Q: An arginine on a strand, with a run of aromatic side chains nearby, marks this site on a bacterial peptidyl-prolyl cis-trans isomerase.

The target sequence is: MRFFAVVLFTLFSFLSVNAGENPVVKMETNYGDIYIELYPDKAPKTVENFLRYVKEGFYNGLIFHRVIPGFVIQGGGFYPGMKYKEPTHKPVVNESDNGLSNLRGTIAMARTQDPHSATSQFYINLKDNTFLDYGRTPQKWGYTVFGKVIKGMDVVDKISMVRTTTVGYFRDVPVEPVVIKSVKIEKP

The starting design, a 68-residue minibinder, is: DEMEKIYKRMMGMVDSEEAKEQHRQIYEKNKKKLEKMKEEGKSEEEIEELIEEFEDQLLLVIAEYYLQ

Structure prediction before any mutation:
């Protein structure tokens, strides 16, 4: 009887401590800082994958390589000059069925036509792009939302207005690189 | 018109023949819908909703080919 009571109290205390806080990352760019709250309770594997790239410094010196005004800004796969950086980890399963929507200010995973192909690349929604949500695409699988901008949406909007050009076969590439200087865990 | 302006802008954002053909098909289908809605006297709000849905259909093609 005393042993069971101790176990229940410990489990309850553990759950209470973990339920109250989401991680926050600080993305430092040459346009300013962007603070992003992540949702491990909704996209646990996607957040784990993203934070793994963050902890490795994978994003340091990469760019927002695609900027489409009124739609998205996309980054996390290329150096300036469109030099591809090979992902260092296996693809993450698609978690778009988590009930989160591609609303303005949310961050989501880029991927190929294979729903389970996301690796390092992400995008930030500039408007409500609910046609990207689970159940709304032709394949049913959406694009996994795993966080939102909580500070620096004005920086995101500035990035969205930069002049773009075509580099080789890549469209919508900022003429002057939008550099991700670093991504740091601000709150674990 | 507004729909044609959106279509021409979006054609500048795609370069594969498959994406261009999908955009053309979306445009022709929604242009017919718009003409029918105008003949039926649909409201400005209903027409604006069609135009928003049309733009979203074009952006979905962009996502499927270019958010990779």
């Amino acid at each position: 009887m005393r042993f069971f009571a101790v176990v229940l109290f410990t489990l309850f205390s553990f759950l209470s401590v973990n339920a109250g806080e989401n991680p926050v990352v600080k993305m430092e760019t040459n346009y300013g800082d962007i603070y992003i709250e992540l949702y491990p309770d909704k996209a646990p594997k996607t957040v784990e994958n993203f934070l793994r790239y963050v902890k490795e410094g994978f994003y340091n010196g990469l760019i927002f390589h695609r900027v489409i005004p009124g739609f998205v800004i996309q980054g996390g796969g290329f150096y300036p000059g469109m030099k591809y950086k090979e992902p260092t980890h296996k693809p993450v399963v698609n978690e778009s069925d988590n009930g989160l929507s591609n609303l303005r200010g949310t961050i989501a995973m880029a991927r190929t036509q294979d729903p389970h192909s996301a690796t390092s690349q992400f995008y930030i929604n500039l408007k409500d792009n609910t046609f990207l949500d689970y159940g709304r695409t032709p394949q049913k699988w959406g694009y996994t939302v795993f966080g939102k901008v909580i500070k620096g949406m004005d920086v995101v909007d500035k990035i969205s207005m930069v002049r773009t050009t075509t580099v080789g076969y890549f469209r919508d590439v900022p003429v002057e690189p939008v550099v991700i200087k670093s991504v740091k865990i601000e709150k674990p | 018109d507004e729909m044609e302006k959106i279509y021409k802008r979006m054609m500048g954002m795609v370069d594969s023949e498959e994406a261009k053909e999908q955009h053309r098909q979306i445009y022709e289908k929604n242009k017919k819908k718009l003409e029918k809605m105008k003949e039926e006297g649909k409201s400005e709000e209903e027409i604006e909703e069609l135009i928003e849905e049309f733009e979203d259909q074009l952006l979905l093609v962009i996502a499927e080919y270019y958010l990779q």

How do the two meet?

A: Every structure and outcome here comes from prediction, with no measurement of binding behind it. That arginine is the target's Arg66, and binder Tyr66, in helix 3, rests against it. The same helix lies across target Phe71, Phe131, Pro138 and Tyr143, while the end of helix 1 and the following loop reach target Ile68 and Arg171.

Q: What does D56P do to the binder?

A: It is predicted to be deleterious. Asp56, in helix 3, forms a salt bridge with target Lys127 and leans on Phe131. With proline there, the binder cannot be placed reliably. Proline lacks both the charge and the backbone NH that a helix uses, so either loss could be responsible.

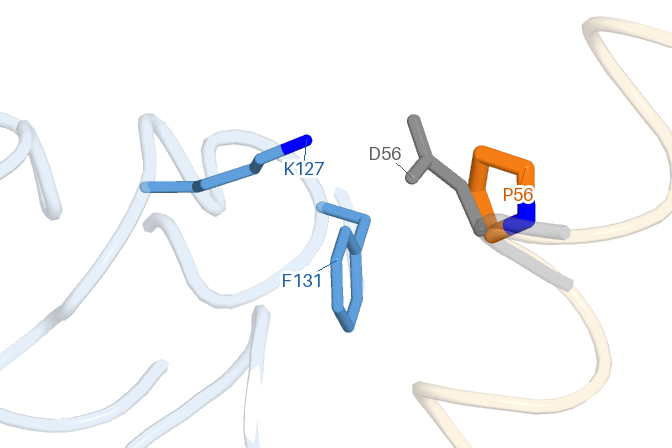
D56P beside target Lys127 and Phe131, with the old side chain in gray, the new one in orange and target residues in blue. Throughout, dashed lines are the polar contacts of just the one model drawn; the text goes by what most predictions agree on, which may be fewer bonds.

Q: And I62E, further along that helix?

A: This substitution is computed to be unfavorable. Binder Ile62 only grazes target Arg66, Ile68 and Phe71, yet the glutamate variant has no dependable docking position. A charge is probably costly beside that largely nonpolar patch.

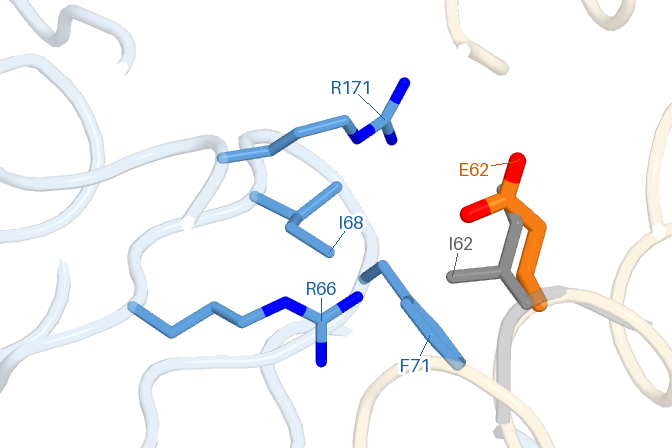
I62E with target Arg66, Ile68, Phe71 and Arg171.

Q: Back at position 56, how does D56V fare?

A: The prediction is deleterious, and the binder's placement becomes uncertain. Valine keeps the backbone NH but cannot pair with target Lys127. Taken with proline, this suggests that the salt bridge matters, although both replacements are also poor helix formers.

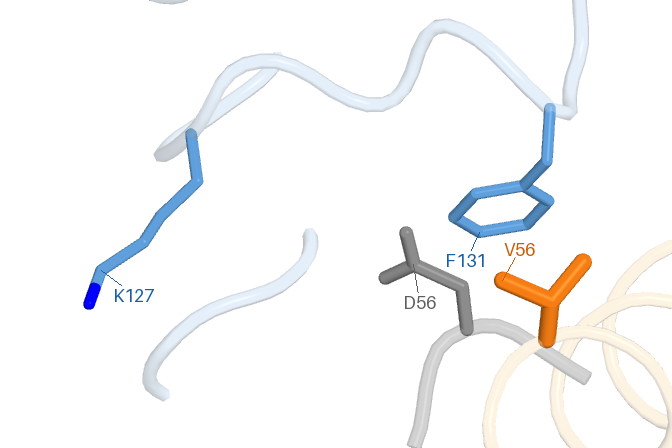
D56V with target Lys127 and Phe131.

Q: What about L60N?

A: It is computed to be unfavorable. Leu60, in helix 3, sits against target Phe131 and Pro138, and asparagine leaves no trustworthy arrangement of the complex. A small polar amide is presumably a poor cover for those nonpolar rings.

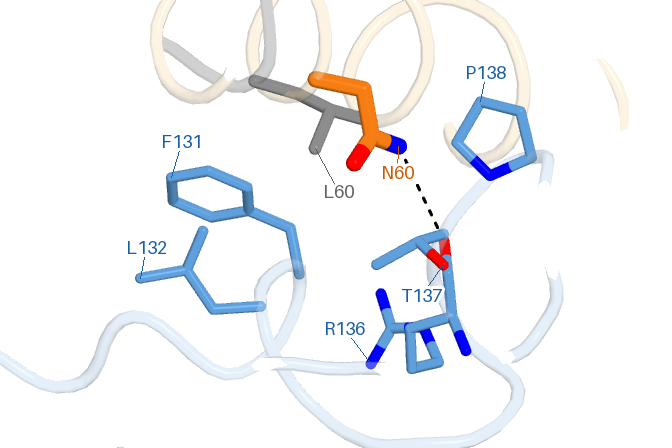
L60N with target Phe131, Leu132, Thr137 and Pro138.

Q: What happens with L67V, in the binder's tail?

A: This variant is predicted to be neutral, so the starting design stays. Leu67 contacts target Gln74, Tyr123 and Tyr143, and its backbone hydrogen-bonds to that of Arg111. Valine holds no lasting contact. The backbone hydrogen bonds from binder Ala63 to target Tyr143 and from binder Tyr66 to target Arg66 also go, while one appears from binder Ile62 to Arg66. The contacts do not fully explain why these losses cost so little.

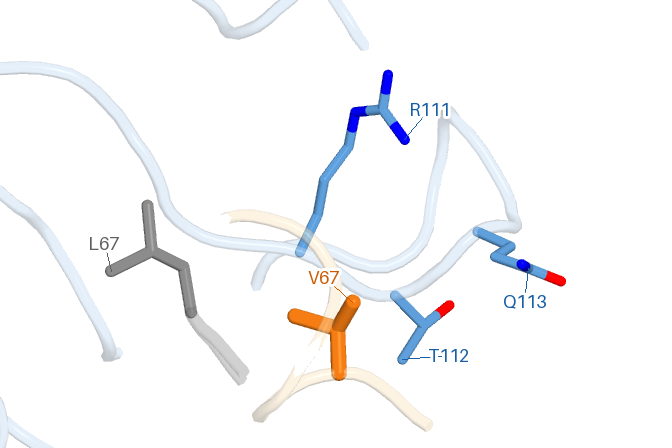
L67V with target Arg111, Thr112 and Gln113, the old binder laid onto the new pose.

Q: And V14D, in the loop after helix 1?

A: It also comes out neutral in the prediction and is not kept. Valine and aspartate both merely brush target Arg171, and the added negative charge forms no salt bridge.

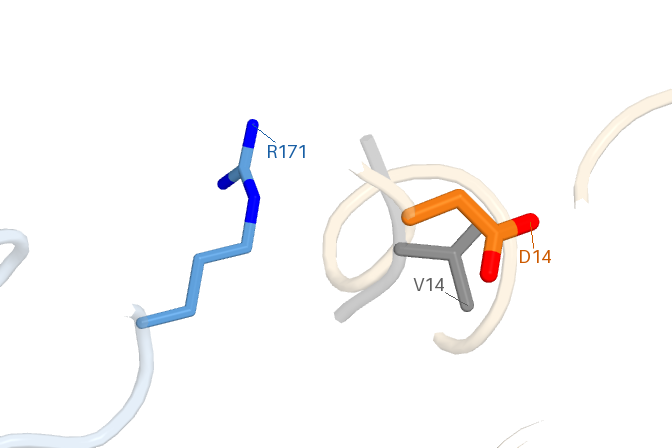
V14D beside target Arg171.

Q: What does M13H do?

A: It is predicted to be strongly beneficial, and this variant becomes the best design so far. Met13, at the end of helix 1, simply rests on target Ile68. Histidine keeps that contact, lies against target Asp172 and hydrogen-bonds to it, and adds a backbone hydrogen bond to target Arg66. Next door, binder Val14 gains a backbone hydrogen bond to target Arg171. The likely reason is that a compact ring able both to pack and to hydrogen-bond suits a spot where nonpolar and charged residues meet.

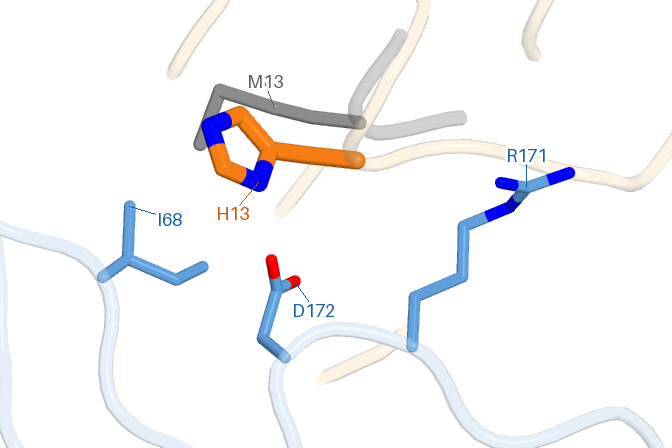
M13H with target Ile68, Arg171 and Asp172.

Q: With His13 carried forward, what does E64L add?

A: The computed effect is neutral, so glutamate stays. In the best design so far, Glu64 in helix 3 skims target Gln113, Pro138 and Tyr143. Leucine settles onto Pro138, but that contact seems too peripheral to matter.

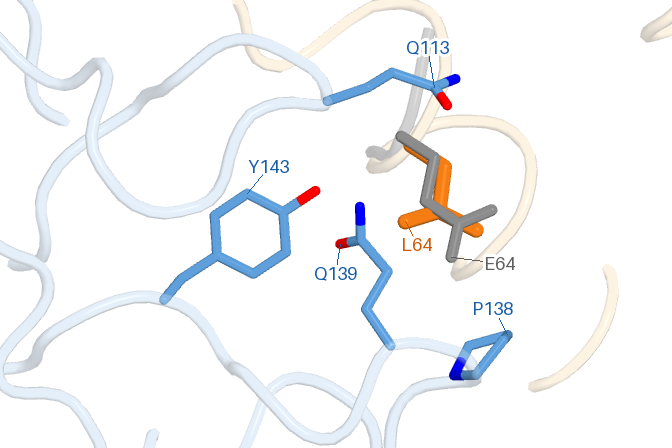
E64L with target Gln113, Pro138, Gln139 and Tyr143.

Q: How about E48N?

A: It is predicted to make no real difference and is set aside. Position 48 lies earlier in helix 3, where neither glutamate nor asparagine stays in touch with the target.

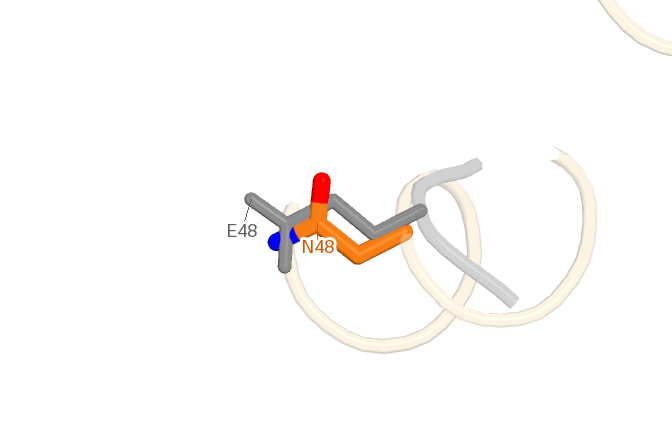
E48N, with no target residue near enough to draw.

Q: And I51L?

A: The prediction is neutral here too, and isoleucine remains. One nonpolar side chain replaces another in helix 3, and neither engages the target consistently.

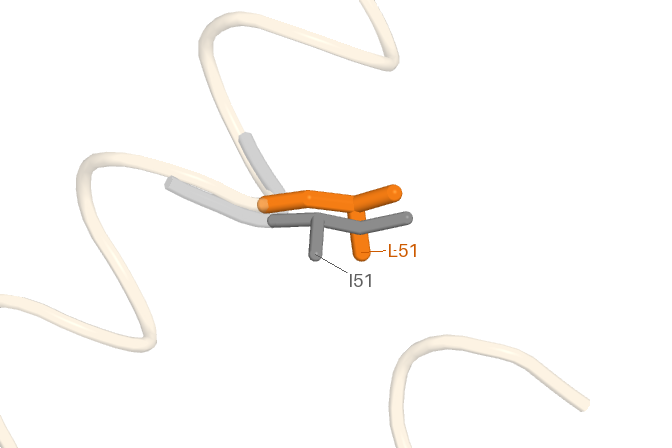
I51L, with no target residue within drawing range.

Q: What follows from D15L?

A: This substitution is computed to be unfavorable. In the best design so far, loop residue Asp15 lies against target Arg171. Leucine keeps that contact and also reaches target Tyr169, so touching more of the target is not enough. Aspartate may offer a better charge match to the arginine, with which it forms a salt bridge in the starting design.

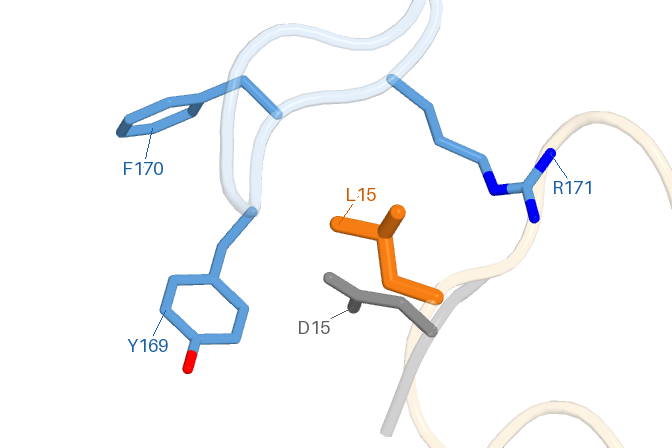
D15L with target Tyr169, Phe170 and Arg171.

Q: What about H13K?

A: It is predicted to be strongly deleterious, so histidine stays. Lysine still touches target Ile68 and even forms a salt bridge with Asp172. However, the backbone hydrogen bond to target Arg66 disappears, as do the contacts that binder Val14 and Asp15 make with target Arg171. Histidine's shape may position the whole loop in a way that the flexible chains of lysine and methionine do not.

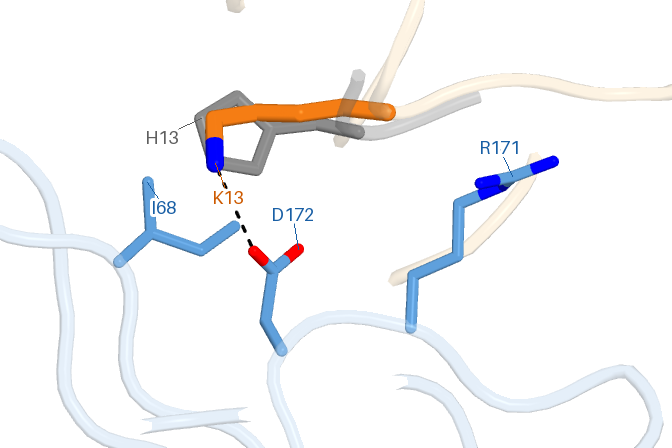
H13K with target Ile68, Arg171 and Asp172.

Q: How does V14W turn out?

A: The computed effect is highly unfavorable. Binder Val14 hydrogen-bonds to target Arg171 through its backbone, and with tryptophan no convincing complex emerges. Since the small aspartate is tolerated, albeit alongside Met13, bulk that crowds or reshapes the loop is a plausible cause.

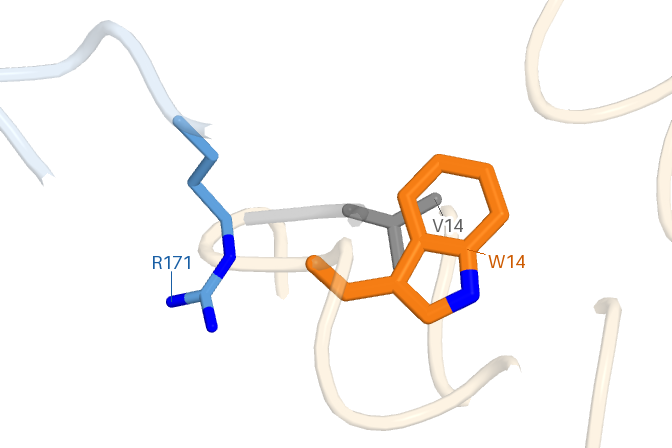
V14W beside target Arg171.

Q: And L67F?

A: This variant is predicted to be beneficial and becomes the best design so far. Phe67 keeps leucine's contacts with target Tyr123 and Tyr143 and the backbone pairing with Arg111. It gives up target Gln74 but reaches Phe71, Val72 and Ala110. Binder Gln68 gains contact with target Gln121, while the backbone hydrogen bonds from binder Ala63 to target Tyr143 and from binder Gln68 to target Gln74 are lost. The larger ring appears to fill a mostly nonpolar pocket more completely than leucine or valine, outweighing those losses.

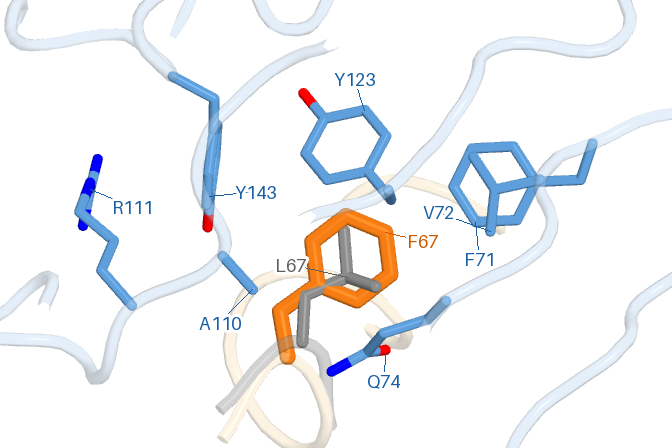
L67F with target Phe71, Val72, Gln74, Ala110, Arg111, Tyr123 and Tyr143.

Q: With His13 and Phe67 in place, what does M10R do?

A: It is computed to be neutral and is not carried forward. Met10, in helix 1, has no persistent contact with the target, whereas arginine hydrogen-bonds to the backbone of target Pro69. That bond may only just repay the cost of pinning down a long, well-hydrated side chain.

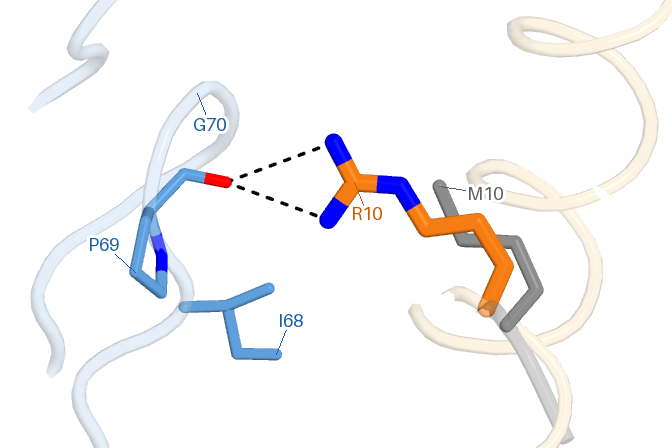
M10R with target Ile68, Pro69 and Gly70.

Q: Which design is best overall?

A: The one carrying M13H/L67F, which is computed to be far more favorable than the start and has a confidently predicted interface.

Its sequence is: DEMEKIYKRMMGHVDSEEAKEQHRQIYEKNKKKLEKMKEEGKSEEEIEELIEEFEDQLLLVIAEYYFQ

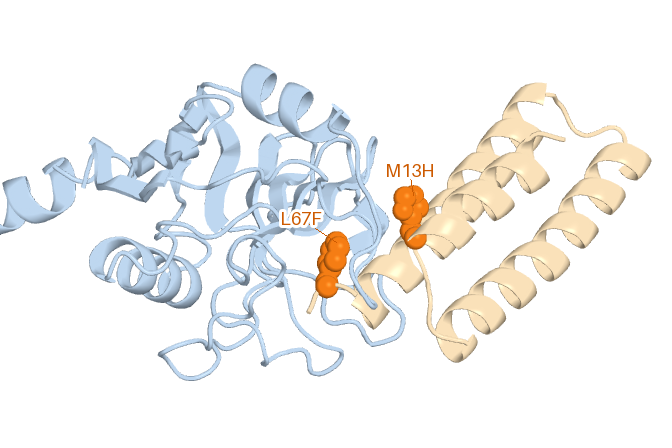
The whole final complex, with the target in pale blue, the binder in pale orange and the M13H/L67F side chains as orange spheres.

Q: So what does this target want from a binder?

A: The predictions favor histidine at binder position 13, bridging target Ile68 and Asp172, followed by a small residue at 14 and aspartate at 15 beside target Arg171. In the tail, they favor phenylalanine at 67 for the pocket lined by target Phe71, Val72, Ala110, Tyr123 and Tyr143. Along helix 3, they favor keeping Asp56 opposite target Lys127, with nonpolar Leu60 and Ile62 against target Phe131 and Phe71 respectively. Binder Gly12, Leu59, Ala63, Tyr66 and Gln68 also make contacts, though no variant tests them.

They disfavor proline or valine at 56, asparagine at 60, glutamate at 62, lysine at 13, tryptophan at 14 and leucine at 15. An extra contact at the rim brings no predicted gain by itself, and even a new salt bridge is computed to be a poor trade when the neighboring loop loses its hold.